# Reading a nanobody interface around Arg38

Arg38 of the target is the most distinctive residue of this site: a positive charge at the edge of a surface that is otherwise largely nonpolar. Around it, on the target, lie Leu27, Ala28, Met30, Val31 and Leu56, with a second arginine, Arg35, close by. A binder has to satisfy both characters, greasy and charged.

The target is a ChlI/MoxR AAA lid domain-containing protein from Actinomycetes, and the binder is a nanobody. Every structure here is modelled, and whether an edit strengthens, weakens or preserves binding is a computed judgement, not a measurement. Residues are numbered sequentially along each chain shown.

Target sequence: MQPVLDADGLRRAQAAVREVRVGADVLAYMVDLARATRRSPSVQLGVSPRGSTSLLAASRAWAWLSGFDAVTPDHVQEMVLPVLRHRIALRPEAELEGVSVDAVLRGVMAQVQVPI

Starting nanobody: EVQLVESGGGLVQAGDSLRLSCTASGRTLSDFYVAWFRQAPGKEREFVSVIVPELDGTDYADSVRGRFSISADSAKNTVYLQMNSLKPEDTAVYYCAVPQYASSSSLRSPEFFTHWGQGTQVTVSS

Predicted structure:
């Protein structure tokens, strides 16, 4: 398997990703999603501030890969499951009842108001 | 309950700098979106700046962009507004504000914010 980018190409892509704009309303949306996981009754440990930072970084990269110069709420929503599913611990009772982390995250996305 | 206290206002001349502070008690400011608004005599409150501390996100009104800078110091539970190149038009009472929990409403709207400080007067003479 050949690498897609050399070291210089990777550095340029990383710099371009950092220039993708994220409005304060979209940043607040990411924080609201993380906070909602912390309040979910099925969740023992919700998404930490590090998890919010990971969501931001992934959303920026996804927007850039998608050809955008700014993060939209749709980019954030597409990153919620892959980024956050590993950053939540369910209560044992919820696991026994068949609750999944993905179901919790989908519920959070439905509850938290999406910025315009 | 969260309580907000602004400080750092005063009388300065055009071109001077001031740094305003907003210190919270009762709650950690990193739990909130913290905004500065200002109100000139006879005018409605207008948005100045906002910070999303968890992600270090900031936004500014066009009239202050490039001159004002918002920042947070979590150790002191304080948000700062550094105001450079002050103009007489910047004369106003400056308020800091936080919401209880964010809706998707604009962070630039006063209606988004539920808790306000008492305000600090900034006066810029020509």
């Amino acid at each position: 398997m050949q690498p897609v980018l050399d070291a210089d190409g990777l550095r340029r892509a990383q710099a371009a990703v950092r220039e993708v704009r994220v409005g304060a309303d979209v940043l607040a949306y990411m924080v609201d999603l993380a906070r909602a996981t912390r309040r979910s009754p099925s969740v023992q440990l919700g998404v930490s501030p590090r998890g919010s930072t990971s969501l931001l970084a992934a959303s920026r990269a996804w927007a850039w890969l998608s050809g955008f110069d700014a993060v939209t709420p749709d980019h954030v929503q597409e990153m919620v499951l892959p980024v956050l599913r590993h950053r939540i611990a369910l209560r044992p009772e919820a696991e026994l009842e068949g609750v999944s982390v993905d179901a919790v995250l989908r519920g959070v996305m439905a509850q938290v108001q999406v910025p315009i | 309950e969260v309580q907000l206290v602004e400080s750092g206002g005063g009388l300065v001349q055009a071109g001077d700098s001031l740094r305003l502070s907003c210190t919270a008690s009762g709650r950690t400011l990193s739990d909130f979106y913290v905004a500065w608004f200002r109100q000139a005599p006879g005018k409605e409150r207008e948005f100045v700046s906002v910070i999303v501390p968890e992600l270090d996100g900031t936004d500014y009104a066009d009239s202050v962009r490039g001159r004002f800078s918002i920042s947070a110091d979590s150790a002191k539970n304080t948000v700062y507004l550094q105001m450079n190149s002050l103009k007489p038009e910047d004369t106003a009472v400056y308020y800091c504000a936080v919401p209880q929990y964010a809706s998707s409403s604009s962070l630039r709207s006063p209606e988004f914010f539920t808790h306000w400080g008492q305000g600090t007067q900034v006066t810029v003479s020509s």

In the starting model, the binder's Glu54 forms a salt bridge with Arg38. Its neighbors Val52 and Leu55, also in CDR2, cover nonpolar target residues. Tyr33 in CDR1 rests on Ala28 and Val31, and Leu107 in CDR3 sits against Ala24.

## Leu27 and the Arg35 edge

What happens if the small nonpolar residue over Leu27 becomes a larger, polar one? The edit is Val52His, in CDR2, where the binder's valine rests on the target's Leu27.

The edit is predicted to be severely damaging, so the starting design remains the running best. The model no longer settles on a trustworthy arrangement, and no new contacts can be read for His52. A likely reason is polarity: histidine suits a leucine neighbor less well than valine does.

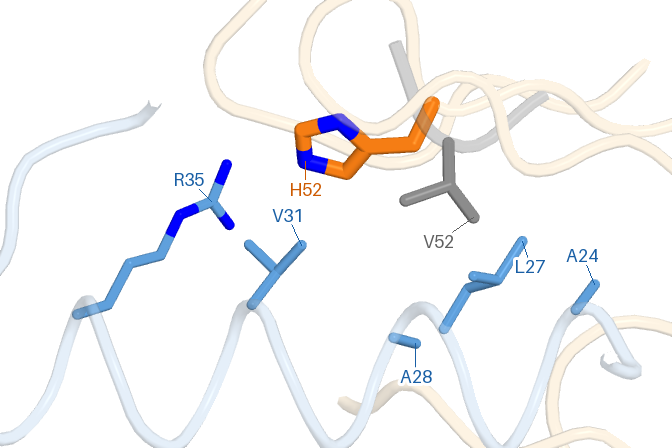
Val52His laid onto the earlier design's pose, with the old side chain in gray, the new one in orange and target residues Ala24, Leu27, Ala28, Val31 and Arg35 in blue. Only one of the repeated predictions is pictured each time, with dashes for its possible hydrogen bonds; the text counts only contacts that most of the models share.

Can a residue matter if it does not touch the target? Pro99, near the start of CDR3, has no lasting contact with it. The edit is Pro99Val.

The predicted effect is positive, and this mutant becomes the running best. Val99 makes no steady contact either. The differences are nearby: Gln100 now hydrogen-bonds to the target's Arg35 through its backbone, and Tyr101 hydrogen-bonds to Arg39. These gains may account for the result, though position 99 itself offers no direct explanation.

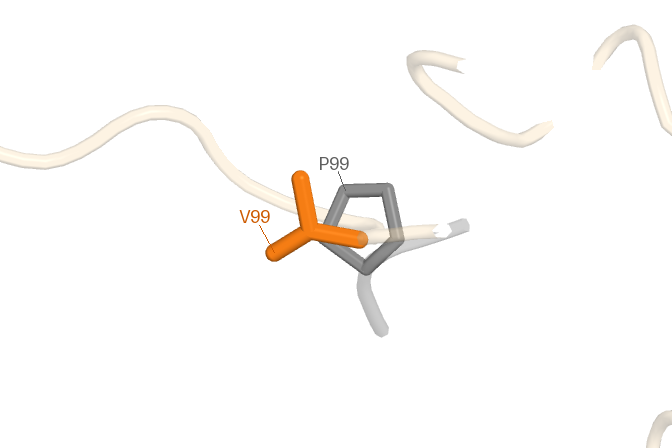
Pro99Val, with no target residue close enough to be drawn.

How much rides on the side chains at the tip of CDR1? Ser30 and Asp31 each hydrogen-bond to the target's Arg35, but through their backbones. The mutant is Ser30Glu + Asp31Ala.

It is predicted to diminish binding, and the running best stands. Glu30 has no steady contact, and Ala31 only brushes Arg35. Tyr101 also loses its hydrogen bond to Arg39, while Asp59 gains one to the backbone of Ala24. The lost hydrogen bonds probably outweigh the new one, but the two edits cannot be judged separately.

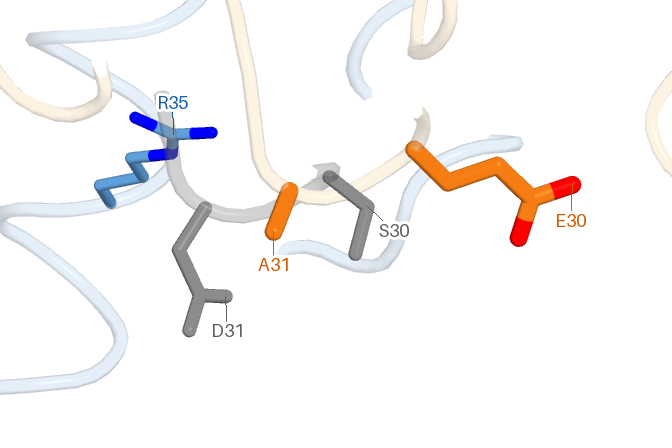
Ser30Glu + Asp31Ala beside target residue Arg35.

## The nonpolar patch and the third loop

Does the patch around Val31 need a leucine, or will something smaller do? The mutant is Leu55Val + Gln100Gly + Ala102Ser. Leu55 covers the target's Leu27, Met30, Val31 and Ser52. Gln100 gives Arg35 its backbone hydrogen bond. Ala102 rests on Ala28 and hydrogen-bonds to Asp32 through its backbone.

This combination is predicted to boost binding, and it becomes the running best. Val55 now lies against Val31, Ser52 and Leu56. Gly100 has no steady contact, and Ser102 keeps only the backbone hydrogen bond. Asp31 and Tyr101 lose their hydrogen bonds to Arg35 and Arg39, but Val50 reaches Ala24, Val52 reaches Val31, and Glu54 adds a salt bridge with Arg35. That extra charge pairing is a plausible source of the gain, though no single edit can be credited.

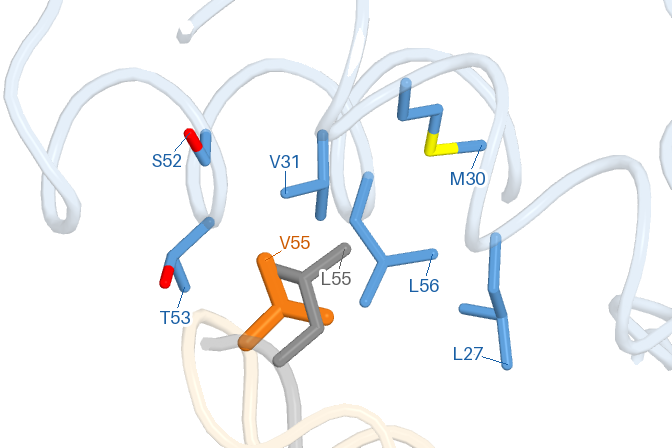
Leu55Val beside target residues Leu27, Met30, Val31, Ser52, Thr53 and Leu56.

What if two polar residues in CDR3 give up their side-chain chemistry? Ser103 shares a backbone-to-backbone hydrogen bond with the target's Gln113; Ser104 also hydrogen-bonds to Gln113 and rests against it. The mutant is Ser103Pro + Ser104Gly.

The pair is predicted to be advantageous, and it is carried forward as the running best. Pro103 makes only light contact with Asp32 and Arg39, while Gly104 hydrogen-bonds to Asp32 through its backbone. Tyr33 loses its hydrogen bonds to Asp32 and to the backbone of Ala28, and Val50 leaves Ala24. More contacts vanish than appear, so they do not explain the improvement.

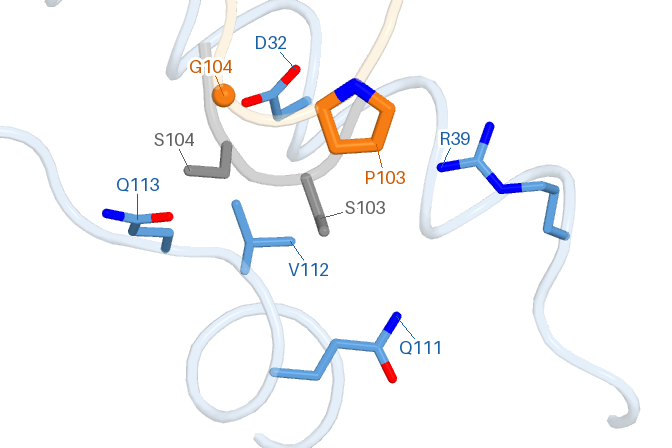
Ser103Pro + Ser104Gly beside target residues Asp32, Arg39, Gln111, Val112 and Gln113.

Can the binder do without its two tyrosines at the interface? Tyr33 rests on Ala28 and Val31, and Tyr101 on Val31 and Arg35. Asp56, in CDR2, only grazes Thr53 and Leu56. The mutant is Tyr33Arg + Asp56Ser + Tyr101Val.

The predicted effect is strongly negative, and the running best is kept. No reliable placement emerges for any of the three new residues. Losing two broad aromatic side chains is a likely cause, but the mutant does not show which edit does the most harm.

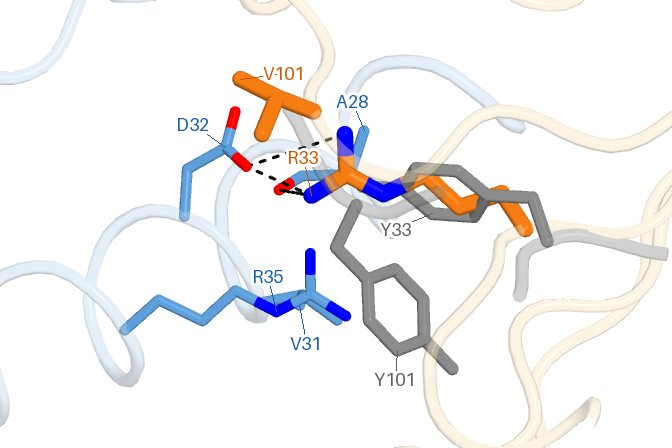
Tyr33Arg + Tyr101Val beside target residues Ala28, Val31, Asp32 and Arg35.

And if only Tyr101 goes, with a bulkier nonpolar residue in its place? Tyr101 still spans Val31 and Arg35, while Ser105 grazes Ala28 and Arg108 grazes Ala24. The mutant is Tyr101Ile + Ser105Gly + Arg108Thr.

Binding is predicted to diminish greatly, so nothing is carried forward. Ile101 keeps Arg35 but loses Val31; Gly105 touches Asp25 lightly, and Thr108 touches Ala24 and Asp25 just as lightly. Tyr33 regains its hydrogen bonds to Asp32 and the backbone of Ala28, and Val50 returns to Ala24, yet the prediction is still poor. The missing aromatic ring at 101 may be the reason, although the other two edits could contribute.

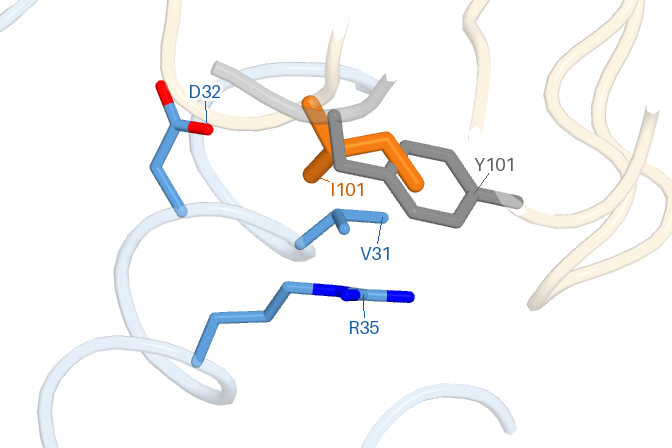
Tyr101Ile beside target residues Val31, Asp32 and Arg35.

## Around Leu27 and Ala28 again

Would a larger, flexible nonpolar residue help beside Glu54? Pro53 sits in CDR2 among residues that matter to the interface, but has no steady target contact of its own. The edit is Pro53Leu.

The edit is predicted to be tolerated, with binding essentially unchanged, and the running best stays in place. Leu53 finds no steady contact either, though Val55 now reaches Leu56. A side chain that does not meet the target has little direct chemistry to change.

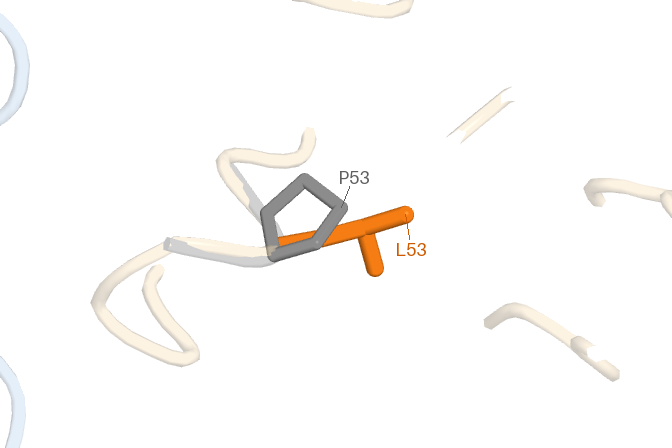
Pro53Leu, with no target residue close enough to be drawn.

Is a polar residue close to valine's size acceptable over Leu27? Val52 rests on that leucine, Pro103 lightly touches Asp32 and Arg39, and Ser105 grazes Ala28. The mutant is Val52Thr + Pro103Leu + Ser105Gly.

It is predicted to be highly damaging, and the running best does not change. Thr52 lies against Val31 instead of Leu27. Leu103 forms a backbone-to-backbone hydrogen bond with Gln113, Gly105 brushes Asp25, and Gly104 loses its backbone hydrogen bond to Asp32. Tyr33 and Val50 regain contacts, without rescuing the prediction. Threonine's added polarity over Leu27 is a reasonable suspect, in line with Val52His, but the other edits blur the case.

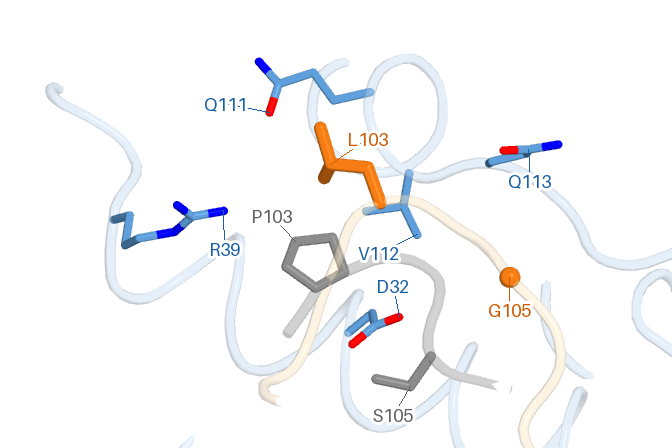
Pro103Leu + Ser105Gly beside target residues Asp32, Arg39, Gln111, Val112 and Gln113.

Can a nonpolar residue without a ring stand in for Tyr33, if Leu107 gains a ring of its own? Tyr33 covers Ala28 and Val31; Leu107 covers Ala24 and Ala28; Ser105 only grazes Ala28. The mutant is Tyr33Ile + Ser105Ala + Leu107Phe.

The predicted effect is again strongly negative, and the mutant is set aside. Ile33 and Ala105 have no steady contact, whereas Phe107 keeps both alanines. Glu54 gains a salt bridge with Arg35 but loses its hydrogen bond to Ser52 and its contact with Pro49, and Val55 moves onto Leu27. The loss of Tyr33's large aromatic surface is the likeliest explanation, though not an isolated one.

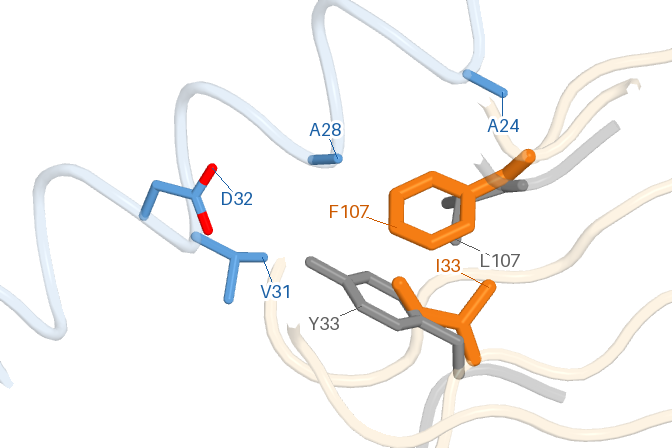
Tyr33Ile + Leu107Phe beside target residues Ala24, Ala28, Val31 and Asp32.

## The Arg38 corner

Does Glu54 need its charge, or only its shape? It forms a salt bridge with Arg38, hydrogen-bonds to Ser52 and lies against Val31 and Pro49. Leu107 meanwhile covers Ala24 and Ala28. The mutant is Glu54Gln + Leu107Asp.

The mutant is predicted to be very damaging, and the running best holds. Neither new residue can be placed with confidence. The likely reason is misplaced charge: glutamine cannot form a salt bridge with Arg38, and aspartate brings a charge to two alanines. Which edit costs more remains open.

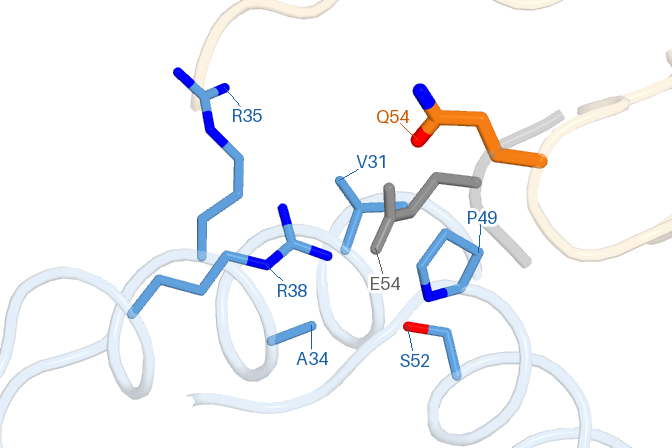
Glu54Gln beside target residues Val31, Ala34, Arg35, Arg38, Pro49 and Ser52.

What does a slight trim do in CDR1, away from the contacts? Thr28 does not steadily touch the target. The edit is Thr28Ser.

Predicted binding is preserved, so there is no reason to replace the running best. Ser28 makes no steady contact either, and the two residues are alike in polarity, which fits the neutral result.

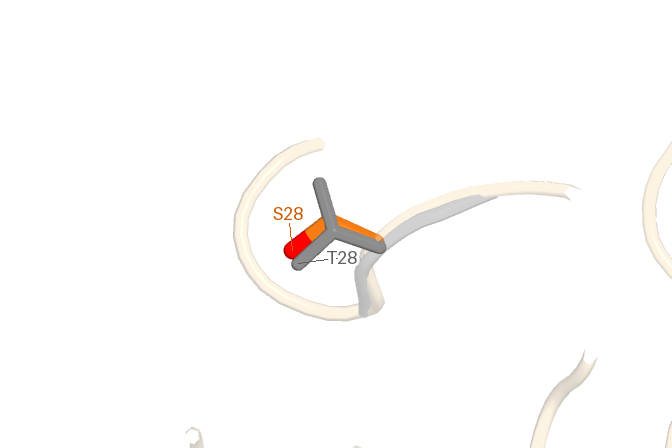
Thr28Ser, with no target residue close enough to be drawn.

Could a large aromatic residue replace the charge beside Arg38? Glu54 keeps the contacts just described, as do Tyr33 on Ala28 and Val31 and Leu107 on Ala24 and Ala28. The mutant is Tyr33Leu + Glu54Trp + Leu107Ser.

A large loss of binding is predicted, and the running best is unchanged. The model gives no dependable position for any of the new side chains. Tryptophan cannot replace glutamate's negative charge, which may be part of the problem, but three contact residues change at once.

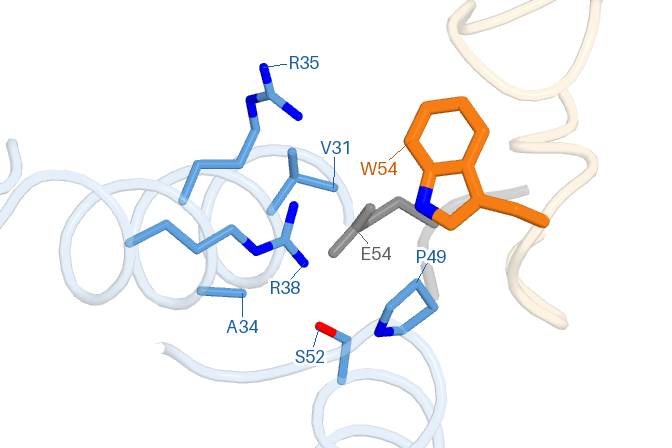
Glu54Trp laid onto the earlier design's pose beside target residues Val31, Ala34, Arg35, Arg38, Pro49 and Ser52.

What if a positive charge enters next door, at position 55? Val55 lies against the target's Met30 and Ser52. The edit is Val55Arg.

The edit is predicted to be extremely unfavorable, and valine stays in the running best. No believable arrangement is found for Arg55. A long, positively charged side chain is probably a poor match for a nonpolar contact near Arg38.

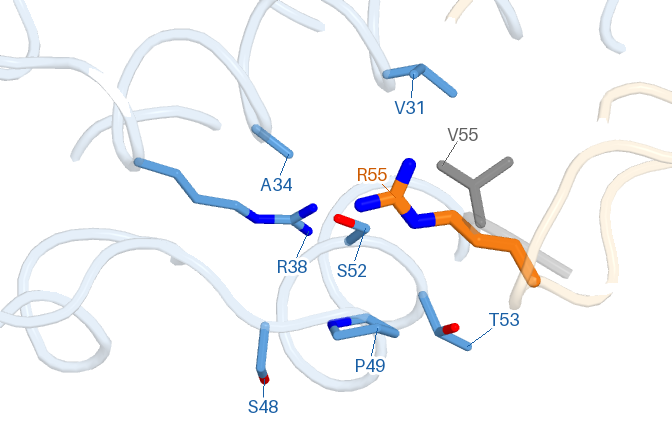
Val55Arg laid onto the earlier design's pose beside target residues Val31, Ala34, Arg38, Ser48, Pro49, Ser52 and Thr53.

## Behind and beside the contacts

Can edits with almost no contact of their own shift the prediction? Val34 in CDR1 and Ser106 in CDR3 do not steadily touch the target, and Ser105 only grazes Ala28. The mutant is Val34Ile + Ser105Leu + Ser106Asn.

Its predicted effect is positive, and it becomes the running best. None of the three new residues makes a steady contact. Val55 gains Leu56, while Gly104 loses its backbone hydrogen bond to Asp32. So small a change in contacts does not clearly explain the gain, and the edits cannot be separated.

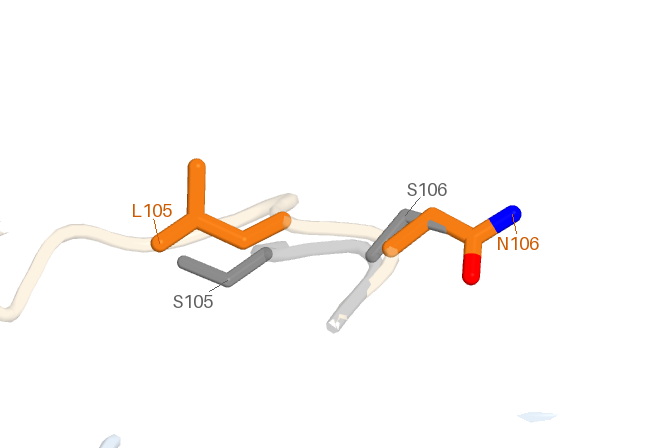
Ser105Leu + Ser106Asn, with no target residue close enough to be drawn.

This mutant is the overall best, predicted to bind far better than the starting design, with a confidently modelled interface.

Final nanobody: EVQLVESGGGLVQAGDSLRLSCTASGRTLSDFYIAWFRQAPGKEREFVSVIVPEVDGTDYADSVRGRFSISADSAKNTVYLQMNSLKPEDTAVYYCAVVGYSPGLNLRSPEFFTHWGQGTQVTVSS

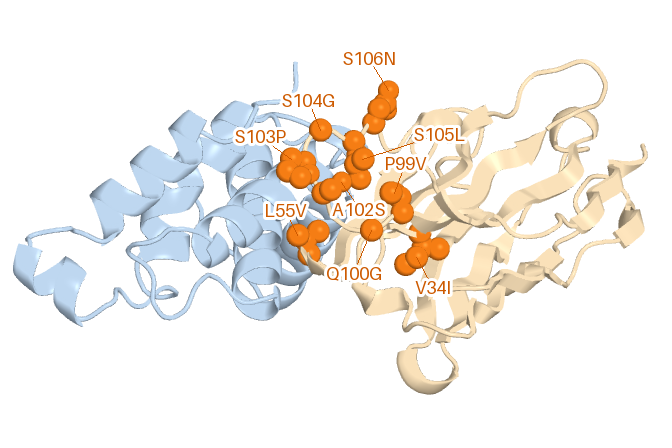
The whole final complex, with the target in pale blue, the binder in pale orange and the side chains that differ from the start as orange spheres.

## What this target wants from a binder

The predictions favor a nonpolar center with one well-placed negative charge. At position 52, a small nonpolar side chain suits Leu27: histidine alone is predicted to be damaging, and threonine fares badly in company. At 55, valine works against Ser52 and Leu56, while arginine alone is predicted to be ruinous.

Position 54 calls for glutamate, which pairs with Arg38 and hydrogen-bonds to Ser52. Both replacements are predicted to fail, though always alongside other edits. Positions 33 and 101 favor tyrosine, over Ala28 and Val31 and over Val31 and Arg35. Every substitute tried there belongs to a poor mutant, again never alone. Leucine at 107 suits Ala24 and Ala28; phenylalanine keeps those contacts, but its own effect is unresolved. Asp59 adds a hydrogen bond to the backbone of Ala24.

Positions 28 and 53 tolerate the single edits tried. Valine at 99 is favored without touching the target, a reminder that contacts are not the whole story. The things to avoid are polar groups over Leu27, positive charge at 55 and the loss of Glu54's negative charge. One blemish remains in the final model: the binder's Arg65 sits close to the target's Arg21, like charge beside like, and no edit here tests a replacement.